# Fitting a minibinder to a LytTR-type domain

How does a small helical protein cover an oily patch that has positive charges at its edges? Nonpolar surface benefits from being buried, while charged groups need either water or a partner. This is the problem posed by a site on an HTH LytTR-type domain-containing protein from Bacillota.

Target sequence: MKIICAPDHLDTLKSMLREYQQLDIVIVEKGFDYEGMCYYFSMEHIEDLILYLQSLHQKYVLCYADEKQYKLLPQQIDFIEGYSQEAFVHSEHLQYQIYQKLYELEEKLKPYGFVRINKSTLVNIHKIESIIPEVQRRYILTLKSQKKLLLTRYYVKDFMEALRRDTL

Starting binder: MIEELIKTLEELAKEVKNEEDKEHVEDVIHFLKIGYLKTAAQFIVAASVQMMKNREKDPEIEKYLKILEKIKKKLEEIMQ

A model of the two together, with the target as the first chain:
């Protein structure tokens, strides 16, 4: 979470919002500005911010393996691959099926640091260890699990914006 | 200063006519702007390799390669 606010309010907001710090969002106190996607709030109506953050917090991804249902937190997911009418969710060395389209998952998981990197793949940017240029306009993402994923040119701008929101 | 390197690269990107070469320079700019300095240095090497493919088509390529080498050296000094 990135907080843009009056200096006097920062410590209060960090304490109040402690359980939401893992969300990859930018919140901006009214009177300040941020170039990019953000949520504007006021200290006078802080309850609106809390309700917004509660709506994002603790969302589970319902997926399946061996006909069993599993609930995964977004933080447990490394990347997701789309295939036809379903997707495959990868967590460490385990694979799960989910019966949702990749674009639906992309929208839902964006606040948790997920970004599209090619036609068929969402990556959790918090799981990326390195970014290496390759020949023919390919960029190789190596995850902390050592899995290698392909970032293609069309998706570079959205990828860079996701990284910018994650940095201070 | 990283800002000076960014400005130099932005001017270079405006001069470069080949679209692929320009895009490689823009990648370096993006990584510098987000503070990924080691990654930016690796992408400078990639941009230089890409430009070498167009040496015979664009007489300005040698000028651009010299600019990229200067930026890489300055960036490595900043990172040290």
């Amino acid at each position: 979470m990135k907080i843009i606010c009056a200096p006097d309010h920062l410590d209060t907001l960090k304490s109040m919002l402690r359980e939401y710090q893992q969300l990859d969002i930018v919140i901006v106190e009214k009177g300040f500005d941020y170039e990019g996607m953000c949520y504007y709030f006021s200290m006078e109506h802080i309850e609106d911010l809390i309700l917004y953050l509660q709506s994002l917090h603790q969302k589970y991804v319902l997926c399946y393996a061996d006909e069993k249902q599993y609930k995964l937190l977004p933080q447990q997911i490394d990347f997701i691959e789309g295939y036809s009418q379903e997707a495959f969710v990868h967590s460490e060395h385990l694979q799960y099926q989910i019966y949702q389209k990749l674009y639906e998952l992309e929208e839902k998981l964006k606040p948790y640091g997920f970004v599209r990197i090619n036609k068929s793949t969402l990556v959790n940017i918090h799981k990326i260890e390195s970014i290496i240029p390759e020949v023919q306009r390919r960029y190789i993402l190596t995850l902390k699990s050592q899995k290698k994923l392909l970032l293609t040119r069309y998706y570079v701008k959205d990828f860079m914006e996701a990284l910018r929101r994650d940095t201070l | 200063m990283i800002e000076e390197l960014i400005k130099t690269l932005e001017e270079l990107a405006k001069e470069v006519k080949n679209e692929e070469d320009k895009e490689h320079v823009e990648d370096v700019i993006h990584f510098l702007k987000i503070g990924y300095l080691k990654t930016a240095a690796q992408f400078i090497v990639a941009a230089s390799v890409q430009m070498m493919k167009n040496r015979e088509k664009d007489p300005e390529i040698e000028k651009y390669l010299k600019i990229l080498e200067k930026i890489k050296k300055k960036l490595e000094e900043i990172m040290q």

The 80-residue binder initially sets Glu23 and Asp27 against the target's Arg137, while His30, Phe31, Ile34, Tyr36, Phe43 and Ala46 cover neighboring surface. Residues numbered above 130 always belong to the target. Each design is made from the best so far, called the parent. All structures and binding outcomes are computed rather than measured, and may be mistaken.

## His24Gln and Gln42Glu

If built, would this design beat the starting binder? Yes, according to the prediction. In helix 2, Gln24 gives up histidine's contact with Arg137. In helix 3, Glu42 only grazes the target near Pro133, as glutamine does. These contacts do not explain the gain. Both mutations carry forward.

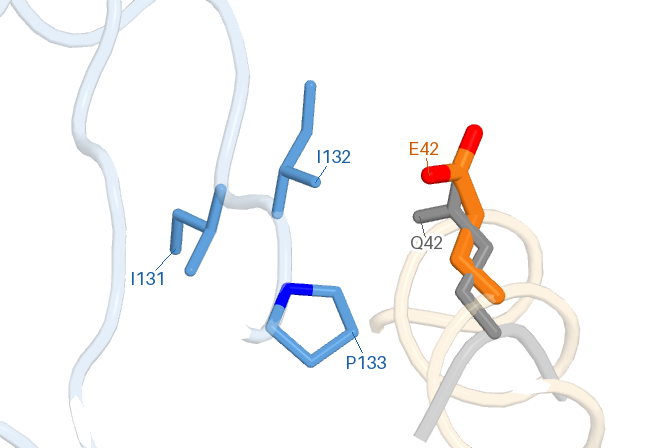
Gln42Glu near Ile131, Ile132 and Pro133, with the old side chain gray, the new one orange and target residues blue. Dashes in these pictures mark polar contacts in a single prediction; the description keeps to bonds found in a majority of the models.

## His30Leu and Ile34Trp

True or false: these mutations change binding very little? False; predicted binding deteriorates sharply. In the parent, His30 rests on Met160 and Ile34 on Leu163 and Arg164, but the new design cannot be placed reliably. Tryptophan may be too bulky against this target helix, though leucine could share the blame. The parent stays.

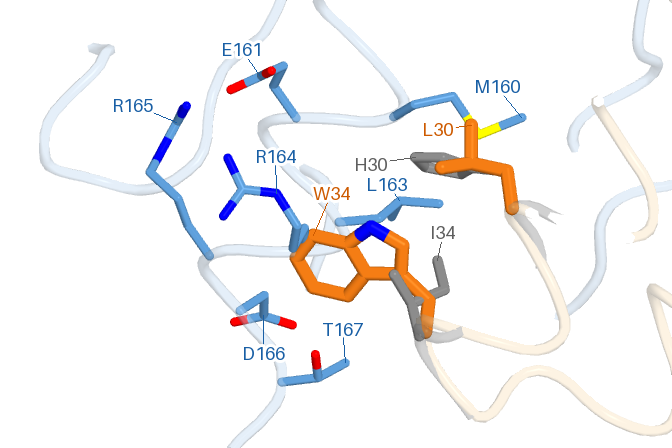
His30Leu and Ile34Trp, laid onto the parent's pose, beside Met160, Leu163, Arg164 and Thr167.

## His30Val and Ile34Val

Can valines at these positions out-bind the parent? Yes, in the model they can. Val30 keeps Met160 and adds Arg164, while Val34 keeps Leu163 and trades Arg164 for Thr167. Elsewhere, Glu20 gains a salt bridge to Arg153, and Phe43 picks up Ile132. Compact nonpolar side chains may let the helices settle together. The valines share the credit, and both are kept.

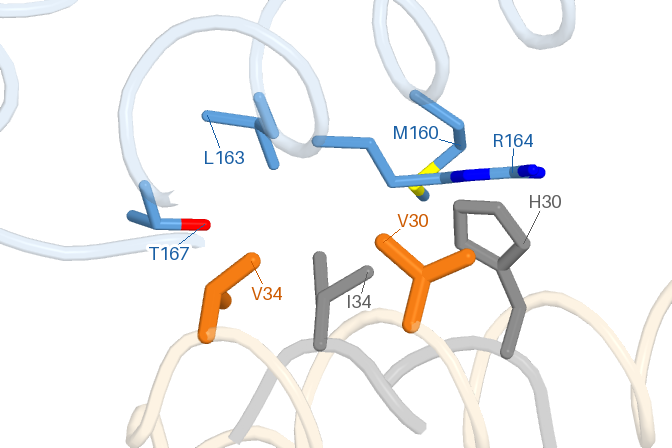
His30Val and Ile34Val with Met160, Leu163, Arg164 and Thr167.

## Phe43Trp

What does Phe43Trp do to the interaction? It is predicted to loosen it greatly. Phe43 extends from helix 3 onto Ile131, Ile132, Pro133 and Tyr139 in the target's strands. With tryptophan, no dependable bound arrangement emerges, suggesting that the larger ring suits this surface poorly. Phenylalanine remains.

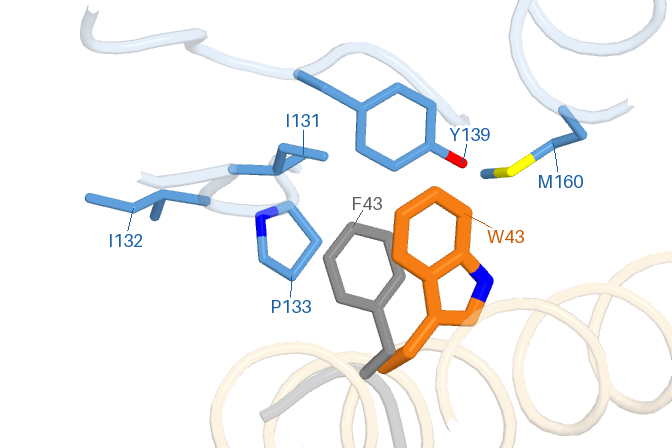
Phe43Trp with Ile131, Ile132, Pro133, Tyr139 and Met160.

## Tyr36Met

Would a Tyr36Met design bind better than the parent? Most likely, the model says. This loop residue lies against Ile131 both before and after mutation, so the contacts offer no clear reason. A flexible, nonpolar methionine may simply conform to isoleucine better than a rigid ring does. Met36 joins the parent.

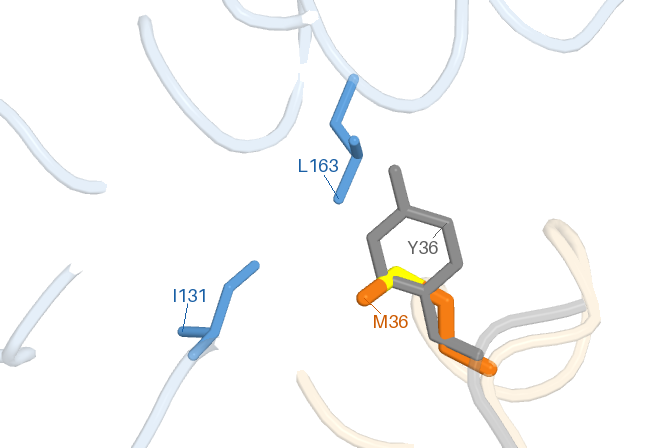
Tyr36Met beside Ile131 and Leu163.

## Val30Lys

Is it true that Val30Lys hardly affects binding? No; computed binding becomes far weaker. Lysine preserves valine's contact with Met160 but brings a positive charge close to Arg137, making repulsion a likely cause. Asp27 also loses Met160 and Phe31 loses Leu163, despite gains elsewhere that include a Glu23 salt bridge to Arg153. Valine stays.

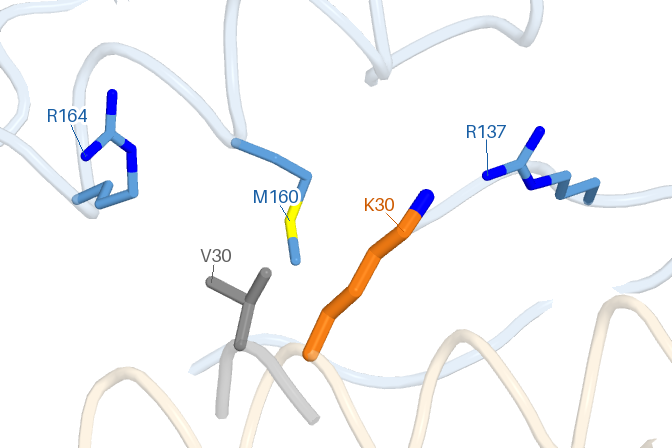
Val30Lys with Arg137, Met160 and Arg164.

## Leu32Val and Lys33Glu

Can this design bind more tightly than the parent? Yes, it is expected to. Position 32 makes no lasting target contact with either side chain. Nor does Lys33, but Glu33 forms a salt bridge with Arg164, and Glu23 gains one with Arg153. Charge reversal is a plausible explanation, although it is not tested alone. Both mutations are adopted.

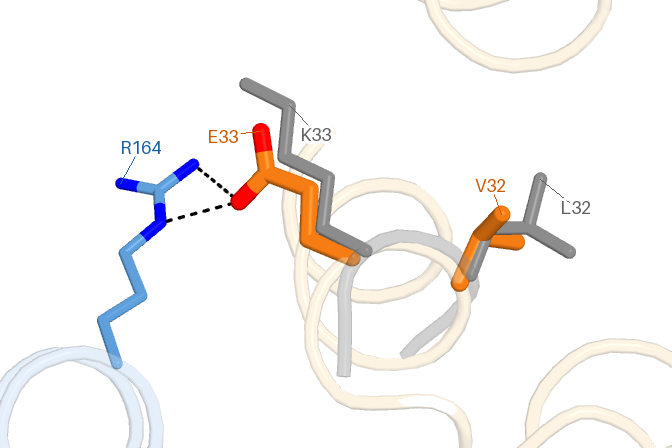
Leu32Val and Lys33Glu with Arg164.

## Met36His and Phe43Met

What happens to the interaction with these mutations? It loosens in the model. His36 only brushes Ile131, where methionine packs against it. Met43 holds Pro133 and Tyr139 but releases Ile131 and Ile132. Thr39 gains packing and a backbone hydrogen bond at Ile131, apparently too little to offset the lost nonpolar coverage. Neither mutation is kept.

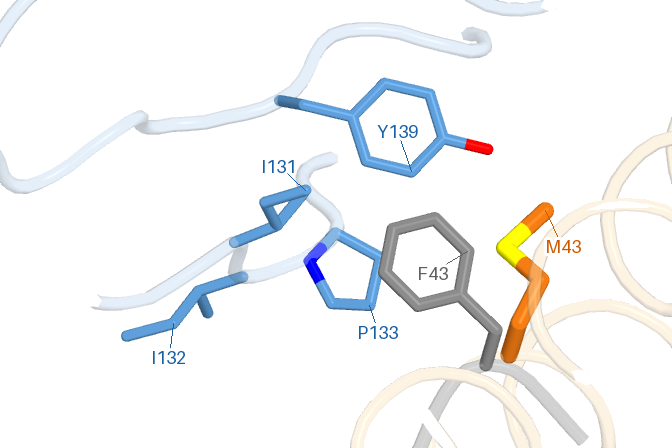
Phe43Met with Ile131, Ile132, Pro133 and Tyr139.

## Glu23Asp and Val30Glu

Assuming this design were made, would it beat the parent? Probably not; it is predicted to fall far short. Asp23 retains the salt bridges to Arg137 and Arg153. Glu30 still touches Met160 and now pairs with Arg164. However, Phe31 loses Leu163, and Glu20 stops packing against Arg153. Drawing a carboxylate out of water beside methionine may cost more than its salt bridge repays. The parent stands.

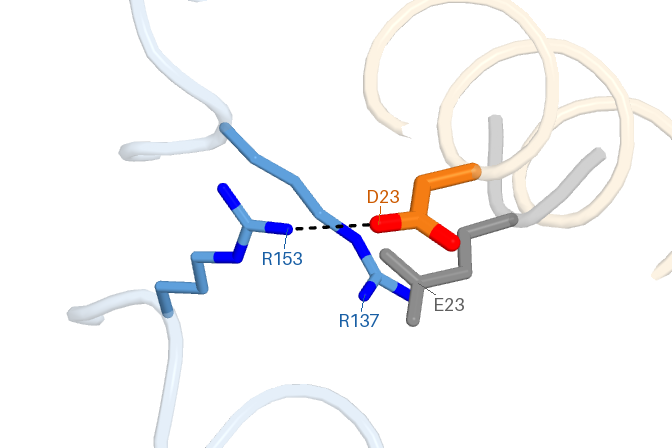
Glu23Asp with Arg137 and Arg153.

## Val30Glu and Phe43Glu

True or false: these glutamates leave binding much the same? False; modelled binding worsens greatly. Glu30 again pairs with Arg164, and Glu43 hydrogen-bonds to Tyr139 but abandons Ile131 and Ile132. Phe31 and Val34 both lose Leu163. The new polar contacts seem a poor exchange for nonpolar packing, and both mutations are dropped.

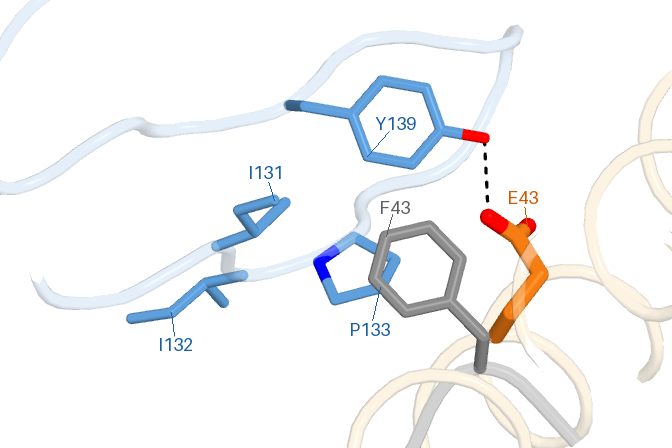
Phe43Glu with Ile131, Ile132, Pro133 and Tyr139.

## Phe31Leu and Phe43Trp

Can a design that shrinks one side chain and enlarges another out-bind the parent? No, its predicted binding is far weaker. Phe31 spans Ile131, Met160 and Leu163, whereas Leu31 reaches only Met160. Trp43 adds Val156 and Met160 but loses Ile132, and Glu20's salt bridge to Arg153 breaks. Redistributing the bulk may disturb how the binder sits. Both phenylalanines remain.

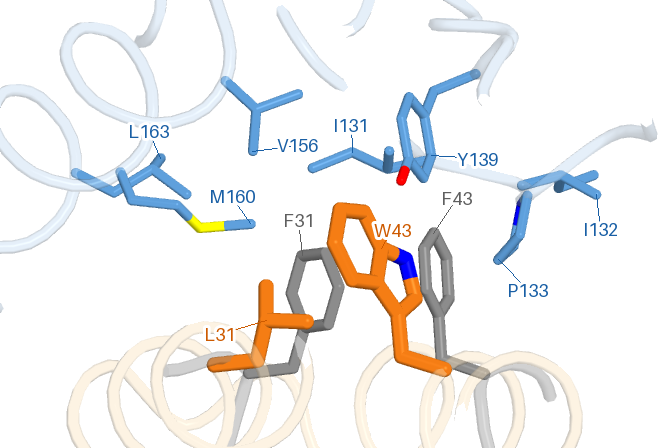
Phe31Leu and Phe43Trp with Ile131, Tyr139, Val156, Met160 and Leu163.

## Val30Met and Phe43Ile

What do these nonpolar swaps do to the interaction? They are computed to loosen it severely. Met30 keeps Met160 but loses Arg164, while Ile43 keeps Pro133 and Tyr139 but misses Ile131 and Ile132. Glu23 also loses its bridge to Arg153. Shape appears to matter as well as oiliness. The parent is unchanged.

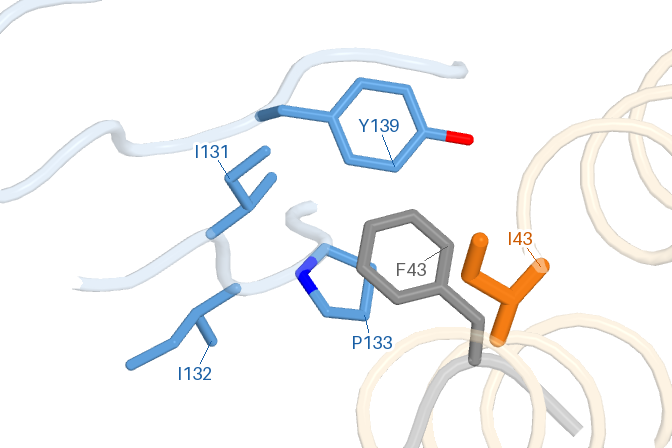
Phe43Ile with Ile131, Ile132, Pro133 and Tyr139.

## Val30Ala and Glu42Met

Would this design, once built, surpass the parent? Probably not; it is expected to bind much less well. Ala30 touches Met160 but no longer reaches Arg164, and Phe31 loses Leu163. Met42, like glutamate, merely skims Ile131 and Pro133. Either thinner packing or the removal of a negative charge could contribute. Neither mutation carries forward.

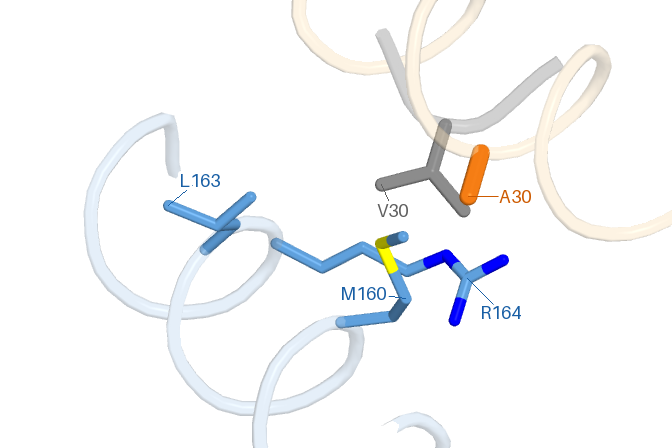
Val30Ala with Met160, Leu163 and Arg164.

## Phe31Leu and Glu33Lys

Is it true that this pair makes little difference? No; predicted binding falls steeply. Leu31 loses Ile131 and scarcely reaches Met160 and Leu163, while Lys33 forfeits the salt bridge to Arg164. Val30, Val34 and Phe43 also shed contacts. Losses in both packing and charge pairing probably matter, and the parent is retained.

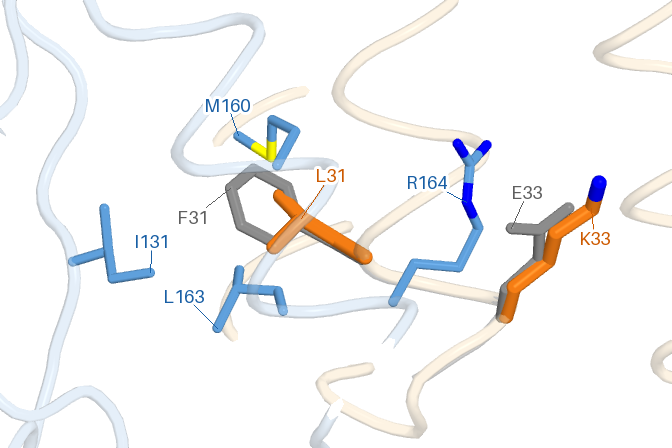
Phe31Leu and Glu33Lys with Ile131, Met160, Leu163 and Arg164.

## Phe43Trp and Ala46Trp

Can a design with these tryptophans out-bind the parent? No, it falls far behind in the model. Trp43 here retains phenylalanine's partners, and Trp46 extends beyond alanine's contact with Pro133 to Glu134 and Val135. Yet Glu20 loses Arg153 and Phe31 loses Leu163, so extra bulk on helix 3 may unseat helix 2. Both mutations are discarded.

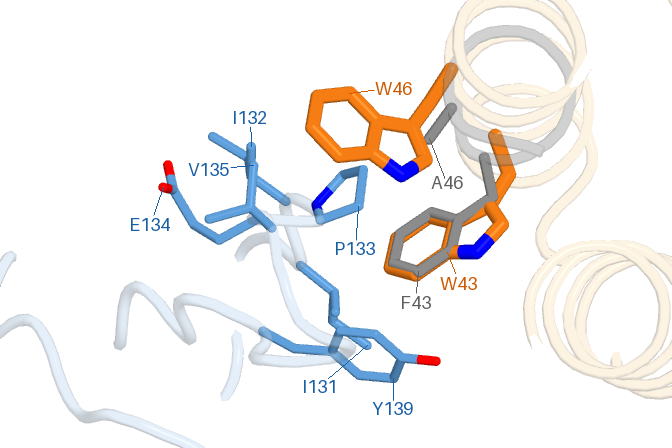
Phe43Trp and Ala46Trp with Ile131, Pro133, Glu134, Val135 and Tyr139.

## What this target wants

The best design carries His24Gln, His30Val, Leu32Val, Lys33Glu, Ile34Val, Tyr36Met and Gln42Glu, and is predicted to bind far better than the starting binder.

Final sequence: MIEELIKTLEELAKEVKNEEDKEQVEDVIVFVEVGMLKTAAEFIVAASVQMMKNREKDPEIEKYLKILEKIKKKLEEIMQ

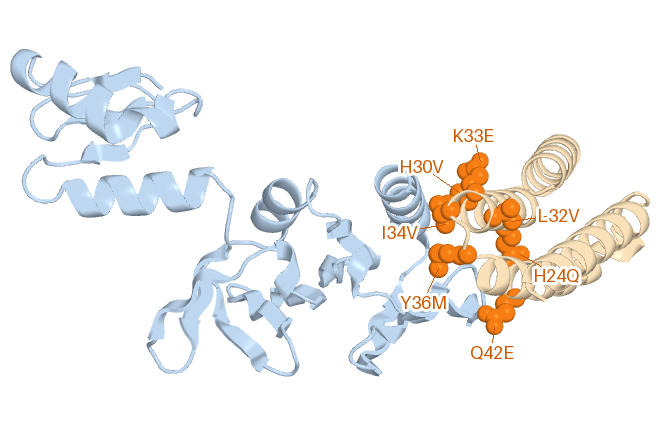
The final complex, with the target pale blue, the binder pale orange and side chains that differ from the start as orange spheres.

The predictions favor a nonpolar center built on phenylalanines: Phe31 across the target's Ile131, Met160 and Leu163, and Phe43 on its strands. Around them, they favor compact valines at 30 and 34 against the target helix, methionine at 36 beside Ile131, and a small residue at 46. Acidic side chains suit the rim, where Glu20, Glu23, Asp27 and Glu33 meet the target's Arg137, Arg153 and Arg164.

The clearest things to avoid are lysine at 30 and tryptophan at 43, each of which weakens predicted binding on its own. Paired mutations also argue, less directly, against smaller side chains at 31 or 43, acids at 30 or 43, and tryptophan at 34 or 46. In these models, added charge pairing is favored where it leaves the nonpolar center intact.